# Side-chain changes in a nanobody against a putative pre-16S rRNA nuclease

Target, the putative pre-16S rRNA nuclease of Shouchella clausii: MKTIGLDVGTKTIGVAISDAFGWTAQGLPTIQRSEDDPNRDFEALAQLIKENDVQKVVIGYPKNMNGTVGESATRSETFARTLEQQCNVQTVLWDERLTTAAAQRVLIDADVSRKKRKKAVDKMAAVFILQGYLDRQSHTLT

Starting nanobody: QVQLVESGGGLVQPGRSLRLSCAASGYTFLVYPRAWYRQAPGKQRELVASIWFLGTTNYADSVKGRFTISRDNGKNTVYLQMNSLKPEDTAVYYCNVGPGEYWGQGTQVTVSS

The predicted pose of the binder on its target:
């Protein structure tokens, strides 16, 4: 039983998937969102959910810097509700900003350019969402 | 171009130790999850150990207490220290880096008396 992580944007959906034990996240190909048929996005996700016996989907929850809910966060909430209804899965909204900030600091300390840092972090967004969630689930005693 | 090179495998007697290394090209892997998998003949590939850049480690029950995953960020290398080896540990060991599902070529570990 695997877990999916999603980075839901306006034009793309970043996708990550866990191993069967929920230890590590791996990136999957990005879904290009359909302008012509919004249900095709959910059909693509439904297929992935079925193929991997997924029962939980973690969705990024991009709050504002002050912790308030903006337009992007509201979009993620709406997407989560629709996904639950159409694919019969549980969803969890997850704030990945602390993990992203930590990753930025590691890359800065390694003298990675601003352009390369942005590219790496953008590519990793779904992975950071899912891995941050998985890490939190495993750290209850430490 | 991304490359992962495993090394350190070999033939050892039960109870001995080996240390596997996986060198990766590219410093962007500093923030990627890293893992060791193994595949014995006729079996499916199984996850053995994982490490996250924030420090979290996980181990399969069959190796817990005997194997240790670690990393050296300066060398962009991850290690698997394998102690108290058993014949059941015989397999090809692969390292893995998400998110691109990058795999090395594998290194053979054989534990036999």
């Amino acid at each position: 039983m695997k877990t999916i992580g999603l980075d839901v944007g306006t034009k793309t959906i970043g996708v990550a998937i866990s191993d069967a034990f929920g230890w590590t996240a791996q990136g999957l190909p990005t879904i290009q969102r359909s302008e012509d048929d919004p249900n095709r996005d959910f059909e693509a996700l439904a297929q992935l959910i079925k193929e991997n016996d997924v029962q939980k989907v973690v969705i990024g929850y991009p709050k504002n810097m002050n912790g308030t809910v903006g337009e992007s966060a509201t979009r993620s909430e709406t997407f989560a509700r629709t996904l639950e209804q159409q694919c019969n899965v549980q969803t969890v909204l997850w704030d990945e900003r602390l993990t992203t900030a930590a990753a930025q600091r590691v890359l800065i300390d390694a003298d990675v350019s601003r352009k390369k840092r942005k590219k790496a972090v953008d590519k990793m967004a779904a992975v950071f969402i899912l891995q941050g969630y998985l890490d939190r689930q495993s750290h209850t005693l430490t | 171009q991304v490359q992962l090179v495993e090394s350190g495998g070999g033939l050892v007697q039960p109870g001995r130790s080996l240390r596997l290394s996986c060198a990766a090209s590219g410093y962007t892997f500093l923030v990627y999850p890293r893992a060791w998998y193994r595949q014995a003949p006729g079996k499916q590939r199984e996850l053995v150990a994982s490490i996250w850049f924030l420090g979290t480690t996980n181990y399969a029950d069959s190796v817990k207490g005997r194997f240790t995953i670690s990393r050296d960020n300066g060398k962009n290398t991850v290690y698997l220290q394998m102690n108290s080896l058993k014949p059941e540990d015989t397999a090809v060991y692969y390292c893995n880096v998400g998110p691109g599902e990058y795999w090395g070529q594998g290194t053979q570990v054989t534990v036999s008396s």

The site combines a largely hydrophobic helical surface (target A103, V106, L107, M124, V127 and F128, bordered by Q131 and D135) with W23 and the adjoining strand, T24 to G27. The binder's CDR1 and CDR2 cover the helices, while CDR3 meets the strand. Nanobody numbering is sequential.

All structures here are models, so every effect on binding is a prediction, not a measurement. Each candidate is built from and compared with the incumbent, the best design so far, and its changes are kept only if it takes that place.

1. P33R replaces a CDR1 proline that rests against target V127 and Q131. The change is predicted to diminish binding, and no reliable pose emerges. A long, charged side chain probably fits poorly beside the valine.

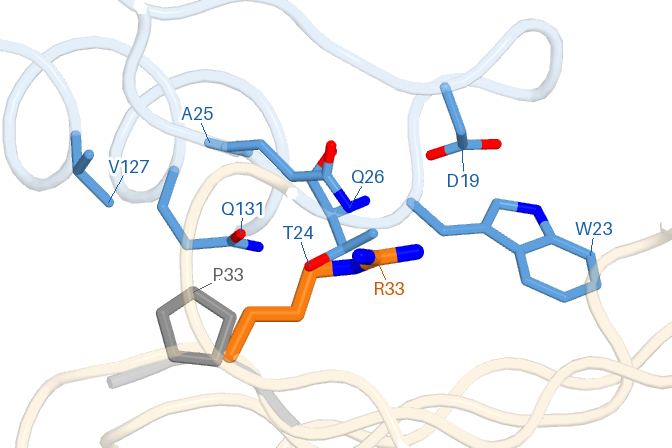
P33R overlaid on the earlier pose near target V127 and Q131, with the old side chain gray, the new one orange and target residues blue. The close-ups each come from a single predicted structure, whose polar contacts are dashed; the discussion ignores those that don't recur across predictions.

2. L30W enlarges a CDR1 leucine that contacts target V106. Computed binding goes down sharply, and the binder cannot be placed with confidence. Both residues are hydrophobic, so the bulk and shape of the indole are the likely problem.

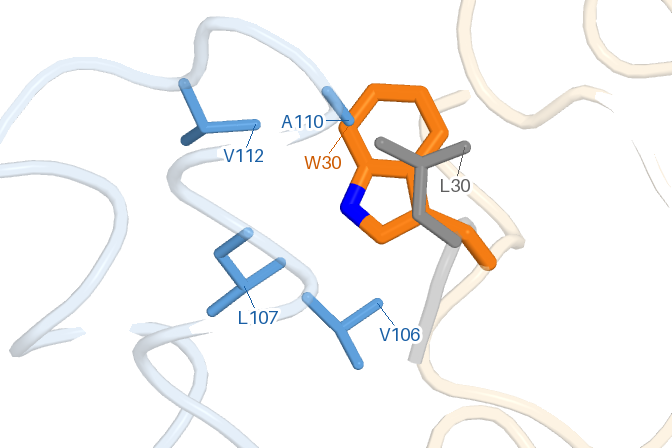
L30W beside target V106, L107, A110 and V112.

3. Y32D puts an acid in place of the CDR1 tyrosine lying against target M124. The candidate scores about level with the incumbent and is not kept. D32 still touches M124, and binder G98 gains a backbone hydrogen bond with target G27. The ring appears dispensable in this background.

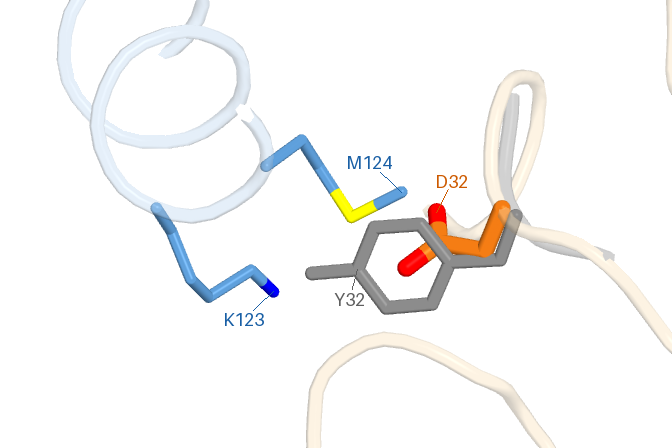
Y32D with target K123 and M124.

4. Y27D, F53P, N58D and P99G alter all three CDRs. In the incumbent, Y27 touches target V112, F53 covers target T99, A102, A103 and V106, and N58 meets target W23. Binder P99 contacts target M124 and forms a backbone hydrogen bond with target G27. The combination is expected to reduce affinity greatly and gives no dependable pose. Losing the broad F53 contact is one plausible, unisolated cause.

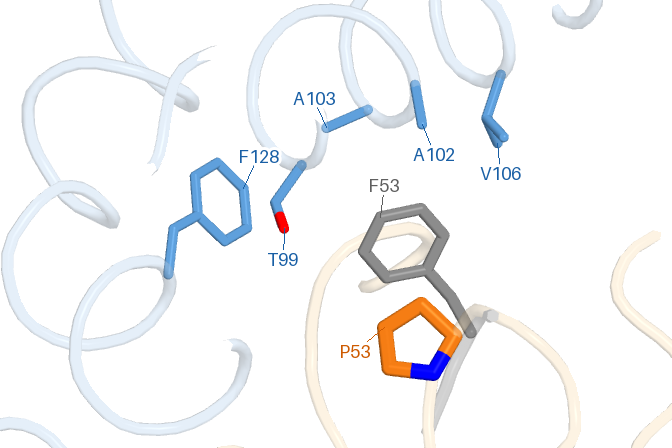
F53P overlaid on the earlier pose, with target T99, A102, A103 and V106.

5. V31P changes a CDR1 valine nestled among target A103, V106, L107 and F128, while G98Y changes a CDR3 glycine that grazes target A25. The pair scores far below the incumbent, with the pose unresolved. Tyrosine may crowd the target strand, although the two effects cannot be separated here.

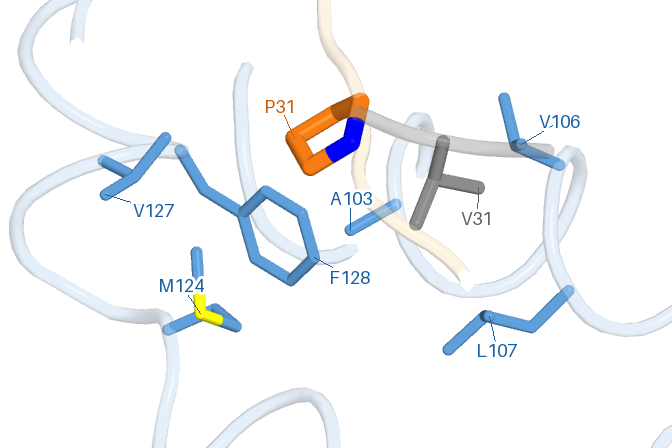
V31P among target A103, V106, L107 and F128.

6. P33L replaces the proline on target V127 and Q131, and N96T replaces a CDR3 asparagine hydrogen-bonded to target Q26. Computed binding is essentially unchanged, so the incumbent stays. L33 touches target T24 and Q131, and T96 has no stable contact. Binder Y32 gains a hydrogen bond to target K123, and binder P99 trades target M124 for T24. Gains and losses may cancel.

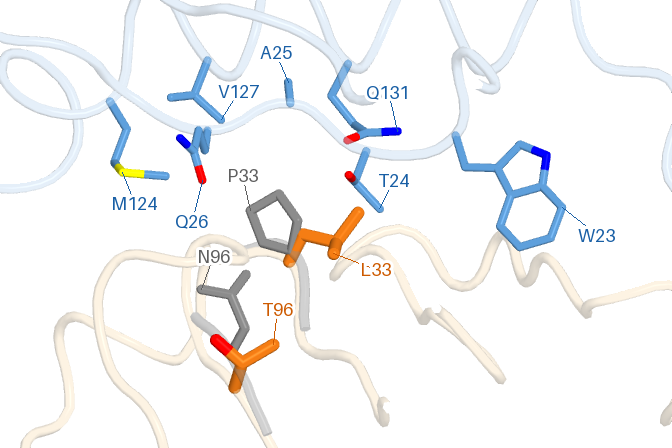
P33L and N96T near target T24, Q26, V127 and Q131.

7. Y27P replaces the tyrosine on target V112, and G98S the glycine skimming target A25. Together they are predicted to boost binding, and the candidate becomes the incumbent. P27 retains V112, while S98 lies against target Q26 and hydrogen-bonds to the backbone of A25 and Q26. Binder F53 loses target T99. A small hydroxyl plausibly suits the strand's exposed backbone, though proline may also help by stiffening CDR1.

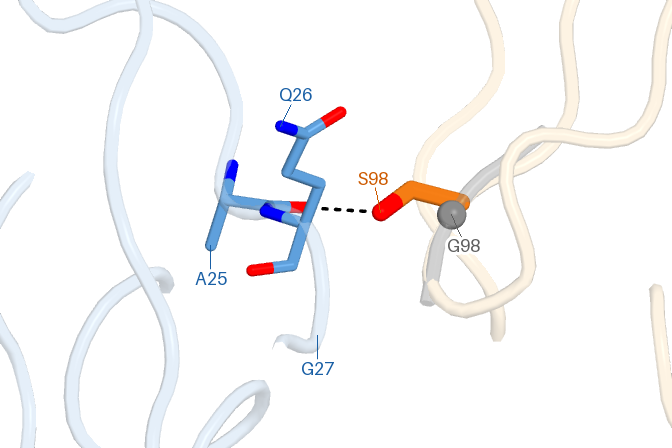
G98S beside target A25, Q26 and G27.

8. P33G removes the ring that meets target V127 and Q131, and N58D charges the residue beside target W23. Computed binding falls steeply, and the model finds no convincing placement. Glycine could loosen CDR1, or the new acid could be unfavorable next to the indole.

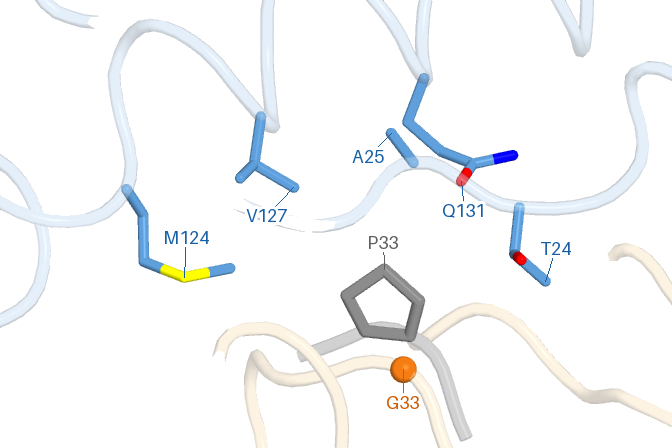
P33G near target V127 and Q131.

9. T28D changes a CDR1 threonine touching target A120, and S98G removes the serine bonded to the backbone of target A25 and Q26. The candidate scores below the incumbent. D28 only brushes target L107 and A120, and G98 makes marginal contact with the strand, although binder N96 gains a hydrogen bond to Q26. The result fits a useful role for serine, but the aspartate may share responsibility.

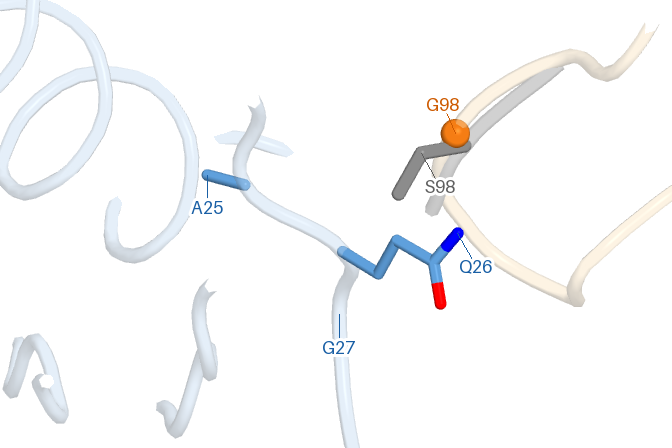
S98G beside target A25, Q26 and G27.

10. W52F shrinks a CDR2 tryptophan spanning target T99, F128, Q131, G132 and D135. This change is expected to enhance affinity and is carried forward. F52 keeps T99, F128 and Q131, and binder F53 and L54 both gain contact with T99. Binder S98 loses its bond to the target Q26 backbone, and binder P99 leaves target M124. The smaller ring may let CDR2 settle closer around target T99.

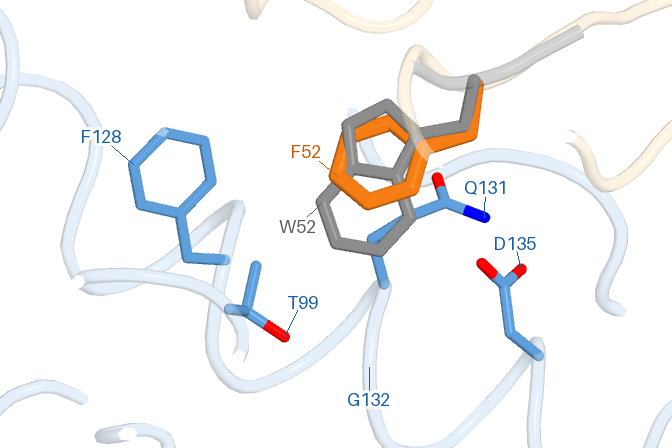
W52F among target T99, F128, Q131, G132 and D135.

11. P27Y, T56K, N58Y and P99H are applied together. The outgoing P27, N58 and P99 touch target V112, W23 and G27, respectively, and T56 hydrogen-bonds to target D135. The set is predicted to diminish binding severely, leaving no trustworthy pose. Lysine could in principle pair with D135, but every replacement is larger, so crowding is a reasonable guess.

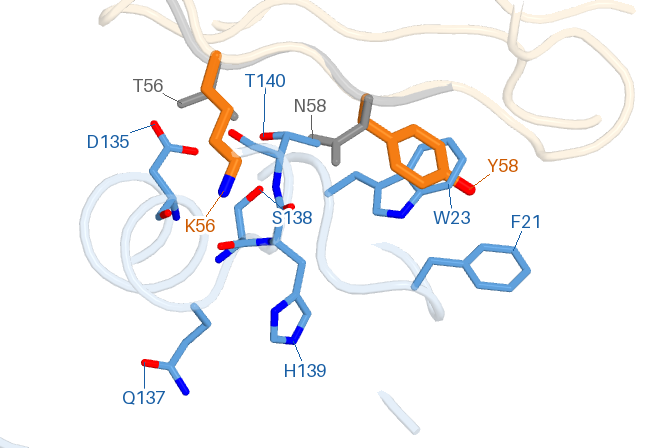
T56K and N58Y overlaid on the earlier pose, near target W23, D135 and H139.

12. V31S, Y32L, L54A and Y102R affect residues on the helices. V31 sits among target A103, V106, L107 and F128, Y32 touches target M124, L54 touches target T99, and Y102 hydrogen-bonds to target K123. Computed binding goes down by a wide margin, with no settled pose. Possible causes include a polar serine in the hydrophobic patch and an arginine facing the lysine.

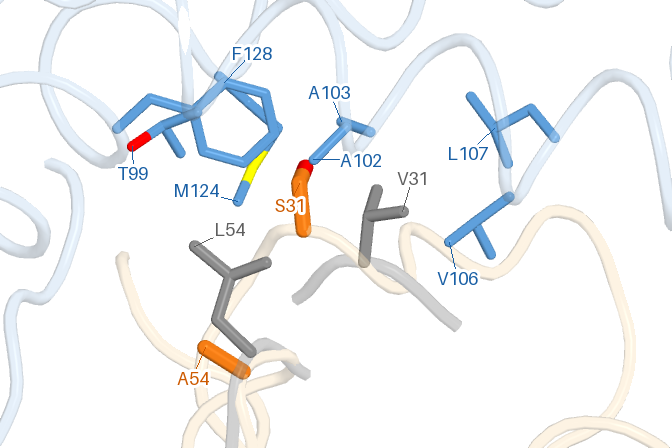
V31S and L54A overlaid on the earlier pose, with target T99, A103, L107 and F128.

13. Y32A, S50L, T57N and N96S come next. Y32 contacts target M124, S50 grazes target W23 and T24, T57 has no stable contact, and N96 bonds to target Q26. The candidate scores far below the incumbent and adopts a different pose. A32 now touches target T24 and L50 touches W23, while N57 and S96 make no lasting contact. Since positions 32 and 96 tolerated other substitutions, the bulkier L50 is a suspect, though an unproven one.

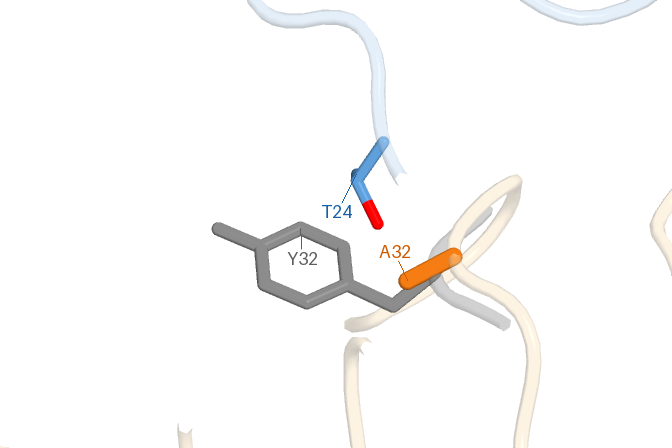
Y32A with target T24, the old binder overlaid on the new pose.

14. P33A, L54K, N58E and Y59R replace P33 on target V127 and Q131, L54 on target T99, and N58 and Y59 at target W23, which Y59 scarcely reaches. A large reduction in affinity is expected, and the pose is uncertain. Trimming P33 while adding charges to CDR2 may disrupt packing, but no individual cause is evident.

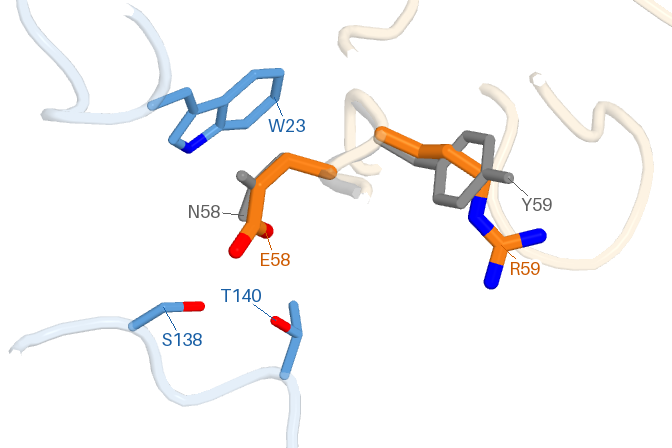
N58E and Y59R overlaid on the earlier pose, near target W23, S138 and T140.

15. F29I, V31P, Y59R and G100S are combined. F29 has no stable target contact, V31 occupies the patch of target A103, V106, L107 and F128, Y59 skims target W23, and G100 skims target Q26 and G27. Computed binding goes up, making this the incumbent. P31 keeps the patch except V106, and S100 forms a backbone hydrogen bond to Q26, while I29 and R59 stay largely uninvolved. Binder Y32 gains packing on target A120 and F128 and a hydrogen bond to the A120 backbone. Binder T28 loses A120, and F53 loses target T99.

A reshaped CDR1 and the added strand bond may explain the gain, though no change is isolated. Proline evidently can fit at position 31, which shifts suspicion in candidate 5 toward G98Y.

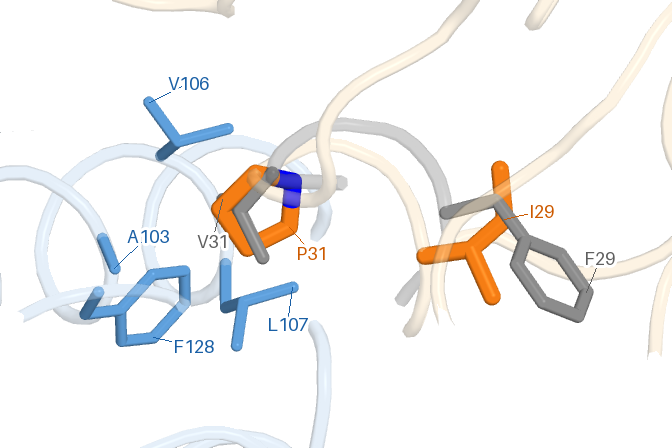
V31P and F29I near target A103, V106, L107 and F128.

16. P31S, S50A, R59Y and S100R are made together. P31 contacts target A103, L107 and F128, S50 rests on target T24, R59 grazes target W23, and S100 bonds through its backbone to target Q26. The candidate scores far below the incumbent and lacks a credible pose. As in candidate 12, serine may be too polar for position 31, and arginine could also crowd the strand.

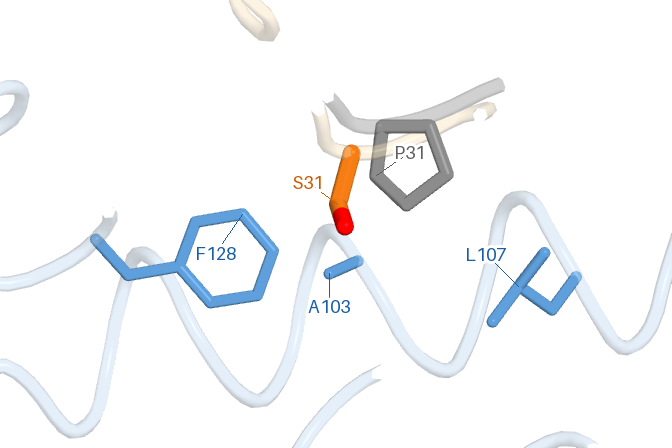
P31S overlaid on the earlier pose, with target A103, L107 and F128.

The best design overall is candidate 15, carrying Y27P, F29I, V31P, W52F, Y59R, G98S and G100S. It scores far above the start, with a confidently modeled interface.

Final nanobody: QVQLVESGGGLVQPGRSLRLSCAASGPTILPYPRAWYRQAPGKQRELVASIFFLGTTNRADSVKGRFTISRDNGKNTVYLQMNSLKPEDTAVYYCNVSPSEYWGQGTQVTVSS

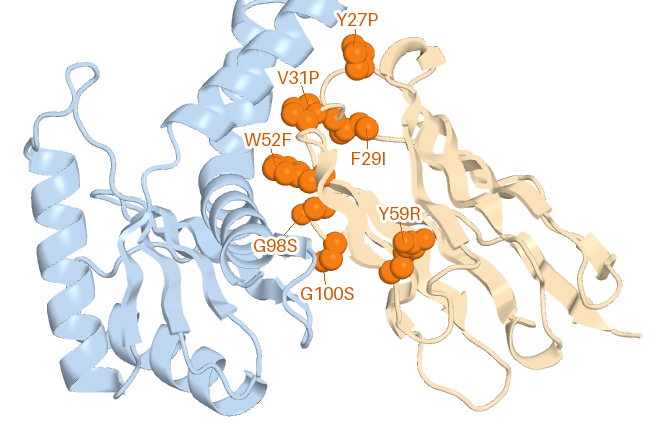
The final complex, with the target pale blue, the binder pale orange and side chains that differ from the start as orange spheres.

On the helices, the predictions favor compact nonpolar binder residues: leucine at 30 against target V106, proline or valine at 31 against target A103, L107 and F128, and proline at 33 against target V127 and Q131, where leucine also appears tolerable. Phenylalanine is preferred to tryptophan at binder position 52, with F53 and L54 covering the helix from target T99 to V106.

Along the target's A25 to G27 strand, the favored designs use small polar residues, with serines at binder positions 98 and 100 and N96 bonding to Q26. Binder T56 and Y102 add hydrogen bonds to target D135 and K123, though none of these polar contributions is tested alone.

The clearest changes to avoid are tryptophan at binder position 30 and arginine at 33. Serine at 31, bulky residues at 98 or 100, and acids at 58 beside target W23 also accompany large predicted losses, but only in combination with other changes.